# Substitutions in a nanobody against an *Ethanoligenens harbinense* peptidase domain

The surface covered by the nanobody combined a largely hydrophobic helical face with the edge of a β-sheet, bordered by polar and charged side chains. It belonged to a peptidase S24/S26A/S26B/S26C domain-containing protein from *Ethanoligenens harbinense*. All structures and outcomes here were computed, and none was confirmed by experiment.

Target sequence: MDKKTVYTSLDNLSPIFLTMLSKKVDILLGITGTSMLPMLKPGRDQVELTNCRQWKFGIGDIPLYRRTNGQYVLHRIVRMDRSGYDLCGDHQIRVEKEVPRGNMLAVVKRFRRKGKWHSCGESGYQVYWHLWIFLSSFRRLVYRACRR

Starting nanobody: QVQLQESGGGLVQAGGSLTLSCAVSGLTDRLVSMGWFRQAPGKEREFVAAIIREDGSTYYTDSVKGRFTISRDNAKNTVFLQMNSLKPEDTAVYYCAANTKLLILVPHPPDNWDYWGQGTQVTVSS

Predicted complex (target, then binder):
Amino acid sequence: MDKKTVYTSLDNLSPIFLTMLSKKVDILLGITGTSMLPMLKPGRDQVELTNCRQWKFGIGDIPLYRRTNGQYVLHRIVRMDRSGYDLCGDHQIRVEKEVPRGNMLAVVKRFRRKGKWHSCGESGYQVYWHLWIFLSSFRRLVYRACRR
Amino acid sequence: QVQLQESGGGLVQAGGSLTLSCAVSGLTDRLVSMGWFRQAPGKEREFVAAIIREDGSTYYTDSVKGRFTISRDNAKNTVFLQMNSLKPEDTAVYYCAANTKLLILVPHPPDNWDYWGQGTQVTVSS
């Protein structure tokens, strides 16, 4: 509504944000949280989001999705099956389970890290997230074993 | 594939007014926002104003609020910057810019904008 608010938060931009996604306009989103460390640092890094309506999601993808409480969340798919998608921030242990496909609004296709743009298809990044998911899965397994 | 050409710059007395124009041509159907930046000698290029094509929303840097107005002519793909109550510190080369993406929670650094004009000089004498 107010002309001064375009760059404050997703909640303030919700009507135009959703309209632009439906028209397949890509979104450059600044990172403000720590949950995607070490890949993405708040205040330093950005992501390029694209409409995900026809996207074939896989493990390692980073959707932007909306929780039932209205929060917009940017986390990595760590597991998926018929029940939905399990999401976890790279810096977190706790997995958000069984998120429905319908909650997905967009997906990261590029990211800007330390001032340089990277494709999510490039080999270095592919190695990074495969290794990271493997290590995170092992960490979660150890954590659950210790806390049972 | 998008070309931007500024015009309307010049020398003006403090307190005066100028209107800058930016003619936009080429494959313009994917443009989301258009705007103006300026660069004074020895300084970094800085954001001045932007307009969103979809809903006409406008945004201004604090130093120009109330004095500058960005607008666009839907029929001719032209963007305007009406500059009123000009001050000597407004002296700069003014650049038209355009973007194919919606920017959220991102500062307006020049490298987030896809297309640029060549610039037009605005000089405000005291």

Residues are numbered sequentially along each chain, without an antibody numbering scheme. Initially, CDR3 ran alongside a target strand and made backbone hydrogen bonds with it, CDR2 rested on the helix, and CDR1 touched a loop. Each step was applied to, and compared with, the best design so far, called the working design.

## L102V

Leu102 in CDR3 lay against the target's Met20 and Ile27, and its backbone was hydrogen-bonded to target Asp26 and Leu28. Substitution with valine was predicted to be deleterious and was discarded. No reliable pose emerged. Valine is shorter and branches next to the backbone, so it may have fitted this hydrophobic site poorly.

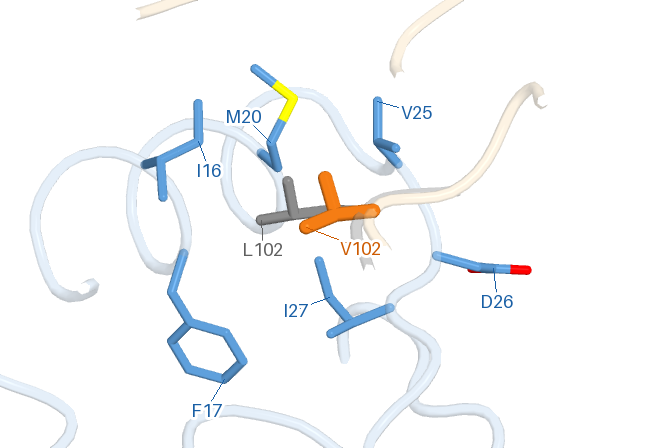
L102V is shown with target Met20, Asp26 and Ile27, the old side chain in gray, the new one in orange and target residues in blue. In every panel, a dashed line is a polar contact in that particular model; the description keeps to bonds found in a majority of the models.

## H108P

His108 in CDR3 had no consistent contact with the target. With proline in its place, the modelled interface deteriorated, and the histidine stayed. The variant could not be placed with confidence. Lost contacts offer no explanation, but proline restricts the backbone and may have disfavored the loop's bound shape.

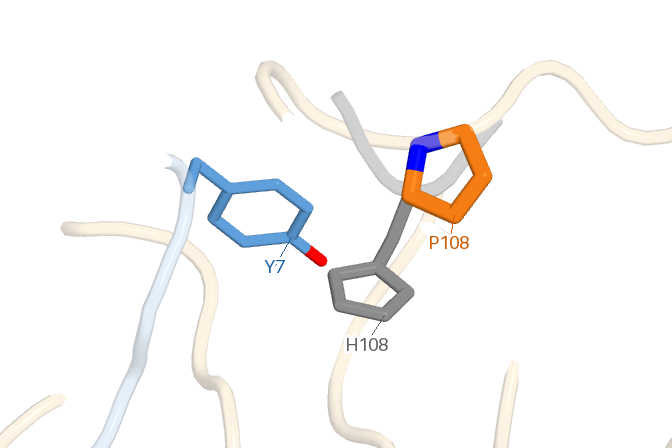
H108P is shown with target Tyr7.

## K101Y

Lys101 in CDR3 touched the target's Asp26, Leu28 and Glu48, while lying near the like charge of target Arg110. Exchanging it for tyrosine was predicted to be deleterious, so lysine remained. The pose became uncertain. A flexible, positive side chain probably suited the acidic neighbors better than a bulky ring did, despite the nearby arginine.

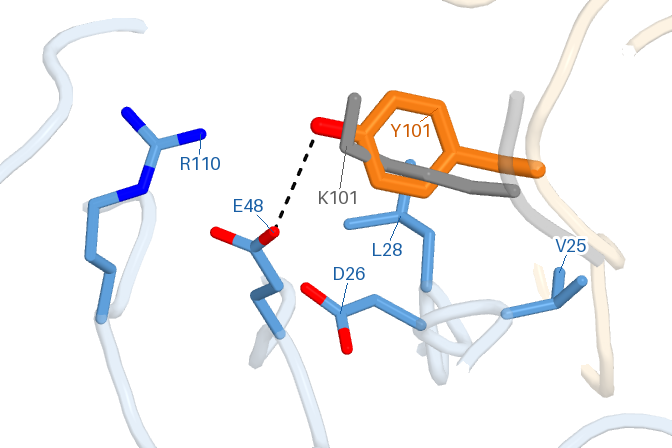
K101Y is shown with target Asp26, Leu28, Glu48 and Arg110.

## V32M

Val32 in CDR1, which rested against the target's Val25, was changed to methionine. The modelled interface deteriorated, leaving the starting sequence as the working design. Again there was no dependable pose. The longer side chain may have crowded a site suited to a compact one.

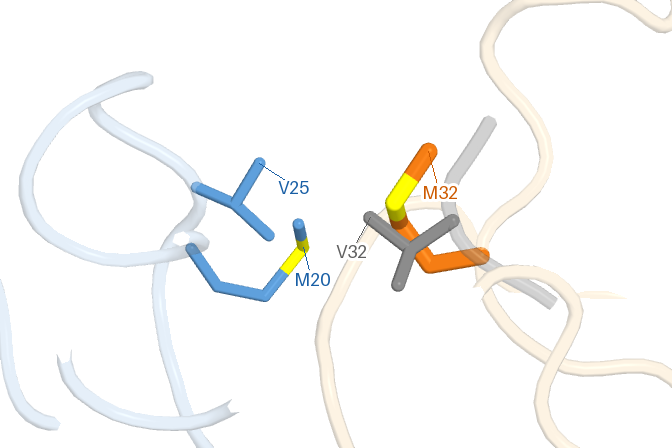
V32M is shown with target Met20 and Val25.

## L105G

Leu105 in CDR3 contacted the target's Thr8, Ser9 and Leu29. Replacing it with glycine was predicted to be beneficial, and the variant became the working design.

Gly105 only grazed target Gly30, while the binder's Asn112 gained a hydrogen bond to target Gln46. Glycine permits backbone angles that other residues disfavor, so it may have let the loop settle more comfortably. A side chain that touches the target is not necessarily helping.

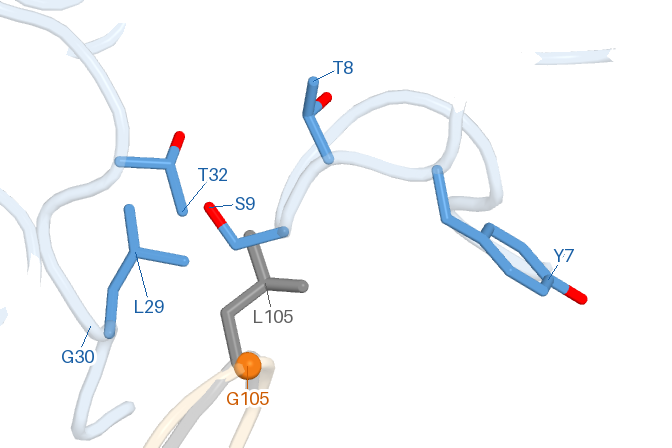
L105G is shown with target Thr8, Ser9, Leu29 and Gly30.

## E54I, D55N and D111E

In CDR2, Glu54 touched the target's Ile16 and Met20 and formed a salt bridge with its Lys23, while Asp55 lay against Ile16. In CDR3, Asp111 formed a salt bridge with target Arg112. Changing them to isoleucine, asparagine and glutamate, respectively, was predicted to be deleterious, and the set was dropped.

Ile54 and Asn55 kept the contacts with Ile16, and Ile54 that with Met20, but both salt bridges disappeared. The binder's Ile104 also lost target Phe17, although Val32 reached target Met20 and Asn112 hydrogen-bonded to target Trp117. The missing charge pairs may have mattered, but no single substitution could be blamed.

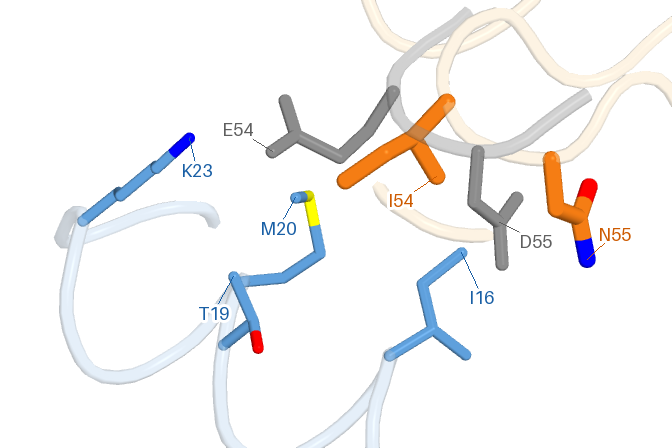
E54I and D55N are shown with target Ile16, Thr19, Met20 and Lys23.

## L102M

Leu102, still against the target's Met20 and Ile27, was next replaced by methionine. The modelled interface deteriorated, and leucine was retained.

Met102 preserved the backbone hydrogen bonds and touched target Ile16, Phe17 and Met20, but no longer Ile27. The binder's Asn112 gained a hydrogen bond to target Trp117. Taken with the valine result, this suggested that hydrophobicity alone was insufficient, and that leucine's shape suited the space between helix and strand.

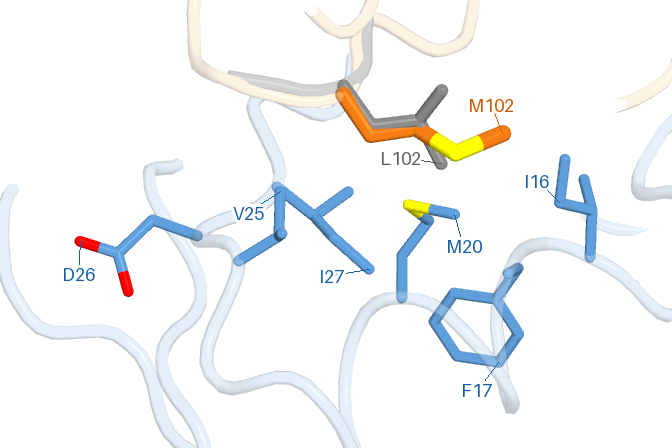
L102M is shown with target Ile16, Phe17, Met20 and Ile27.

## D111E

The binder's Asp111, paired with target Arg112, was lengthened to glutamate on its own. This substitution was predicted to be deleterious and was not kept. The salt bridge survived, so the contacts did not explain the result.

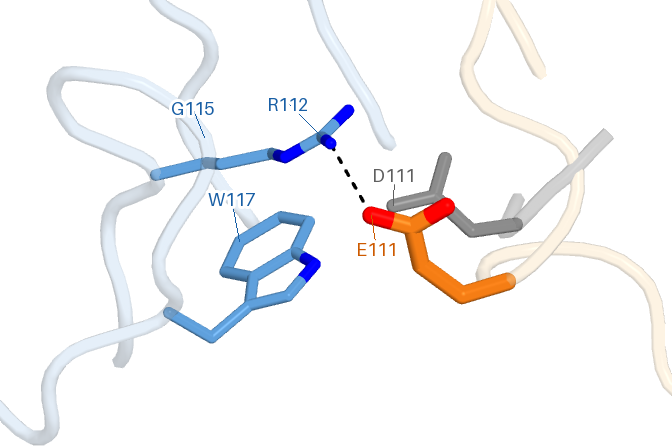
D111E is shown with target Arg112, Gly115 and Trp117.

## N112R

Asn112 in CDR3 lay against the target's Leu28 and hydrogen-bonded to its Gln46. With arginine there, the modelled interface deteriorated sharply, and asparagine stayed. No trustworthy pose remained. The long, positive side chain may have been both crowded and repelled near the target's Arg110 and Arg112.

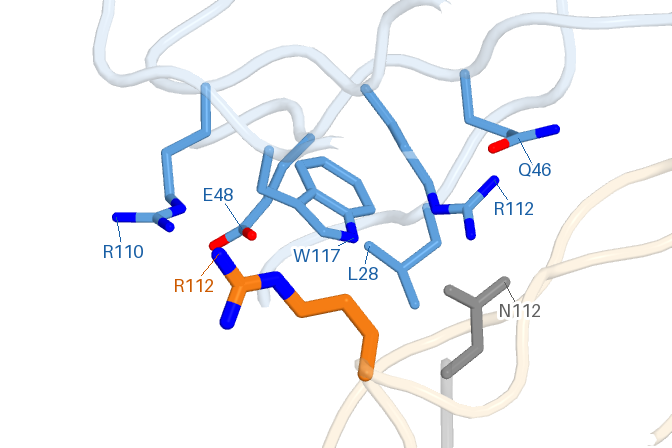
N112R is shown with target Leu28, Gln46, Arg110 and Arg112.

## D55N, P107M and D111E

The binder's Asp55 touched target Ile16, Pro107 in CDR3 brushed target Gln46, and Asp111 paired with target Arg112. They became asparagine, methionine and glutamate, respectively. The modelled interface improved, and all three joined L105G in the working design.

Asn55 stayed on Ile16, and Met107 made no lasting target contact. Glu111 kept the salt bridge and now also lay against Arg112, while the binder's Val106 gained contact with target Leu28. Removing the proline might have relaxed the loop, but credit belonged only to the combination. D111E alone had been predicted to be deleterious, so its effect may have depended on its companions.

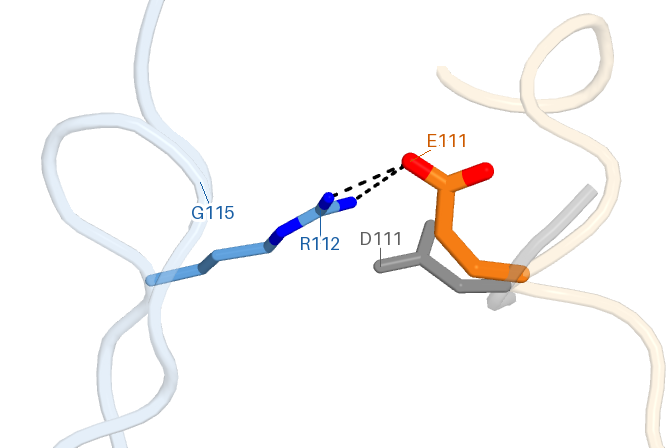
D111E is shown with target Arg112 and Gly115.

## N112L

The binder's Asn112, with its Leu28 contact and Gln46 hydrogen bond on the target, was changed to leucine. The prediction was deleterious, and the substitution was set aside.

Leu112 touched target Leu28 and Arg112, and the binder's Val106 reached target Gly30, but the hydrogen bond was gone. A somewhat bulkier, nonpolar side chain apparently suited this partly polar site less well than a small amide.

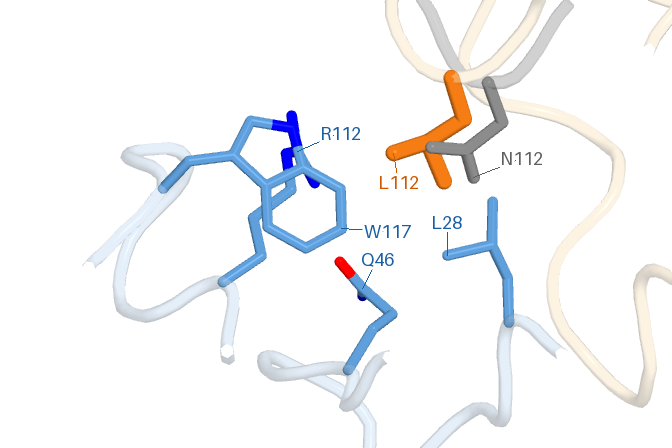
N112L is shown with target Leu28, Gln46 and Arg112.

## I52D

Ile52 in CDR2 rested on the target's Ile16. When it became aspartate, the modelled interface deteriorated, so isoleucine was kept.

Asp52 had no persistent target contact, and the binder's Glu54 also lost touch with Ile16. A carboxylate is costly to strip of water and probably gained nothing against this hydrophobic part of the helix.

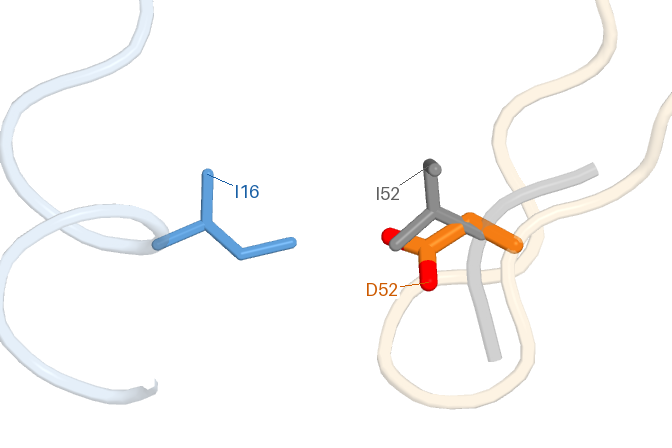
I52D is shown with target Ile16.

## N112Y

Tyrosine was substituted for the binder's Asn112, beside the target's Leu28 and Gln46. It was predicted to be deleterious and was not carried forward.

Tyr112 touched target Leu28, Gln46 and Arg112 and hydrogen-bonded to the latter two, but the binder's Lys101 lost contact with Leu28. A hydrogen bond to Gln46 was therefore not enough. Arginine, leucine and tyrosine are all larger than asparagine, which suggested that extra bulk was poorly accommodated.

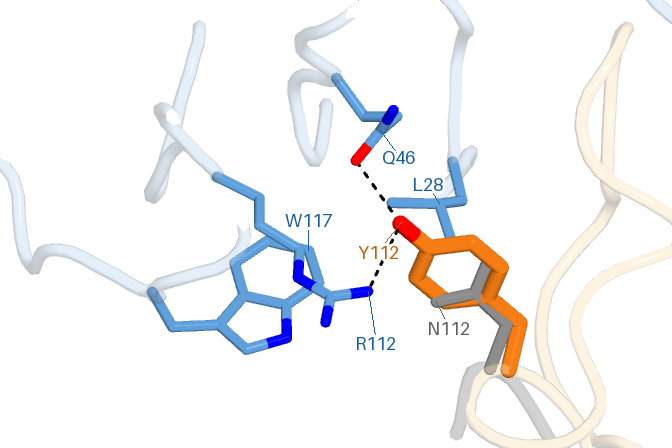
N112Y is shown with target Leu28, Gln46 and Arg112.

## L103P

Leu103 in CDR3 lay against the target's Leu28, between the binder residues whose backbones paired with the target strand. Proline at this position was predicted to be strongly deleterious and was rejected.

The pose shifted, Pro103 scarcely reached Leu28, and the binder's Ile104 lost target Leu10. Proline lacks a backbone NH and fits poorly within a β-strand, so it probably distorted this segment as well as removing a hydrophobic contact.

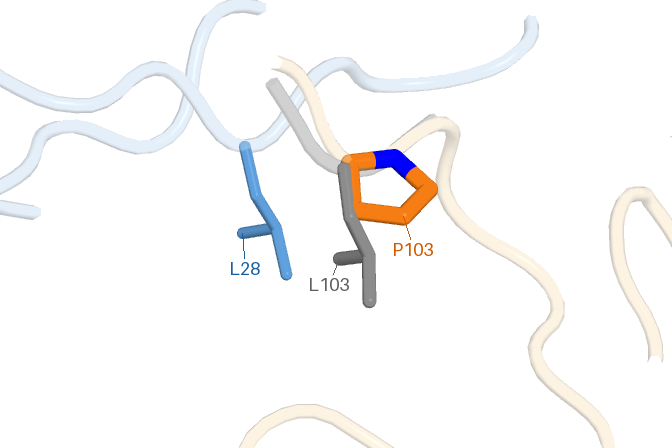
L103P is shown with target Leu28.

## T28I, S33G and E54I

Thr28 and Ser33 in CDR1 had no regular target contacts, whereas Glu54 touched the target's Ile16, Thr19 and Met20 and paired with its Lys23. Their replacement by isoleucine, glycine and isoleucine, respectively, was predicted to be neutral, and the working design was unchanged.

Neither CDR1 position gained a steady contact, and Ile54 retained only Met20. The Lys23 salt bridge thus seemed dispensable here, although the accompanying substitutions could have masked a cost.

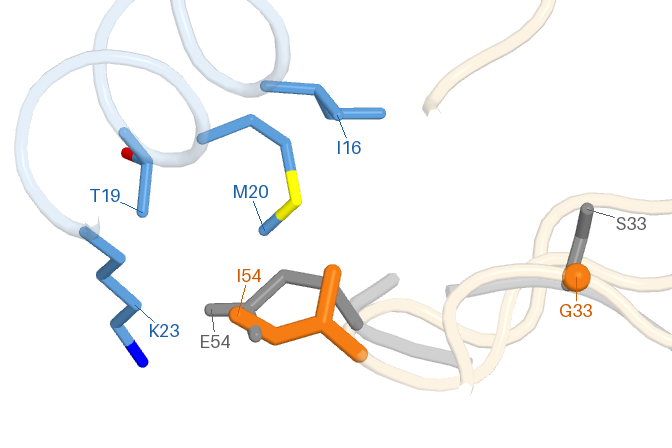
E54I and S33G are shown with target Ile16, Thr19, Met20 and Lys23.

## The design with D55N, L105G, P107M and D111E

The best design overall carried these four substitutions. Its interface was modelled with confidence and was predicted to be far better than the starting one.

Final nanobody: QVQLQESGGGLVQAGGSLTLSCAVSGLTDRLVSMGWFRQAPGKEREFVAAIIRENGSTYYTDSVKGRFTISRDNAKNTVFLQMNSLKPEDTAVYYCAANTKLLIGVMHPPENWDYWGQGTQVTVSS

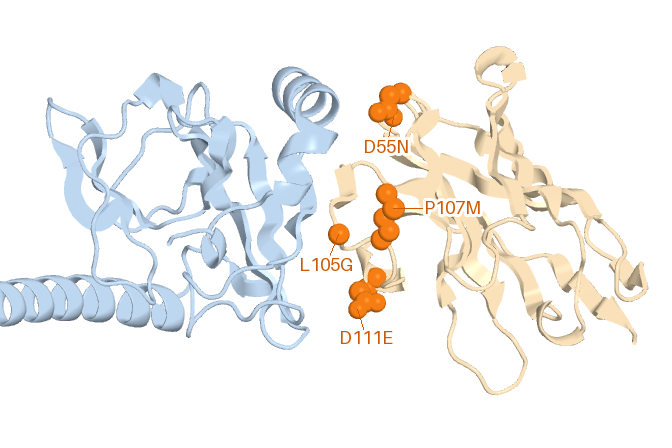
The final complex is shown with the target in pale blue, the binder in pale orange and the side chains that differ from the start as orange spheres.

## What this target wants from a binder

The predictions favored an extended CDR3 whose residues 102 and 104 hydrogen-bonded through their backbones to the target's Asp26, Leu28 and Gly30. Leucine was preferred at 102, against target Met20 and Ile27, and at 103, against target Leu28. The binder's Ile104, never varied, occupied a hydrophobic patch of target Leu10, Leu13, Phe17, Ile27 and Leu29. Glycine was favored over leucine at 105, ahead of Val106 on target Leu28 and Gln46.

Around this core, the models favored lysine at 101 near target Asp26 and Glu48, and a small amide at 112 facing target Gln46. An acidic residue at 111 paired with target Arg112, though glutamate was favored only alongside D55N and P107M. Compact valine at 32 suited target Val25, and hydrophobic isoleucine at 52 suited target Ile16. Glu54 paired with target Lys23 but was not shown to be essential.

The predictions argued against proline at 103 or 108, valine or methionine at 102, tyrosine at 101, methionine at 32, aspartate at 52, and larger side chains at 112, especially arginine.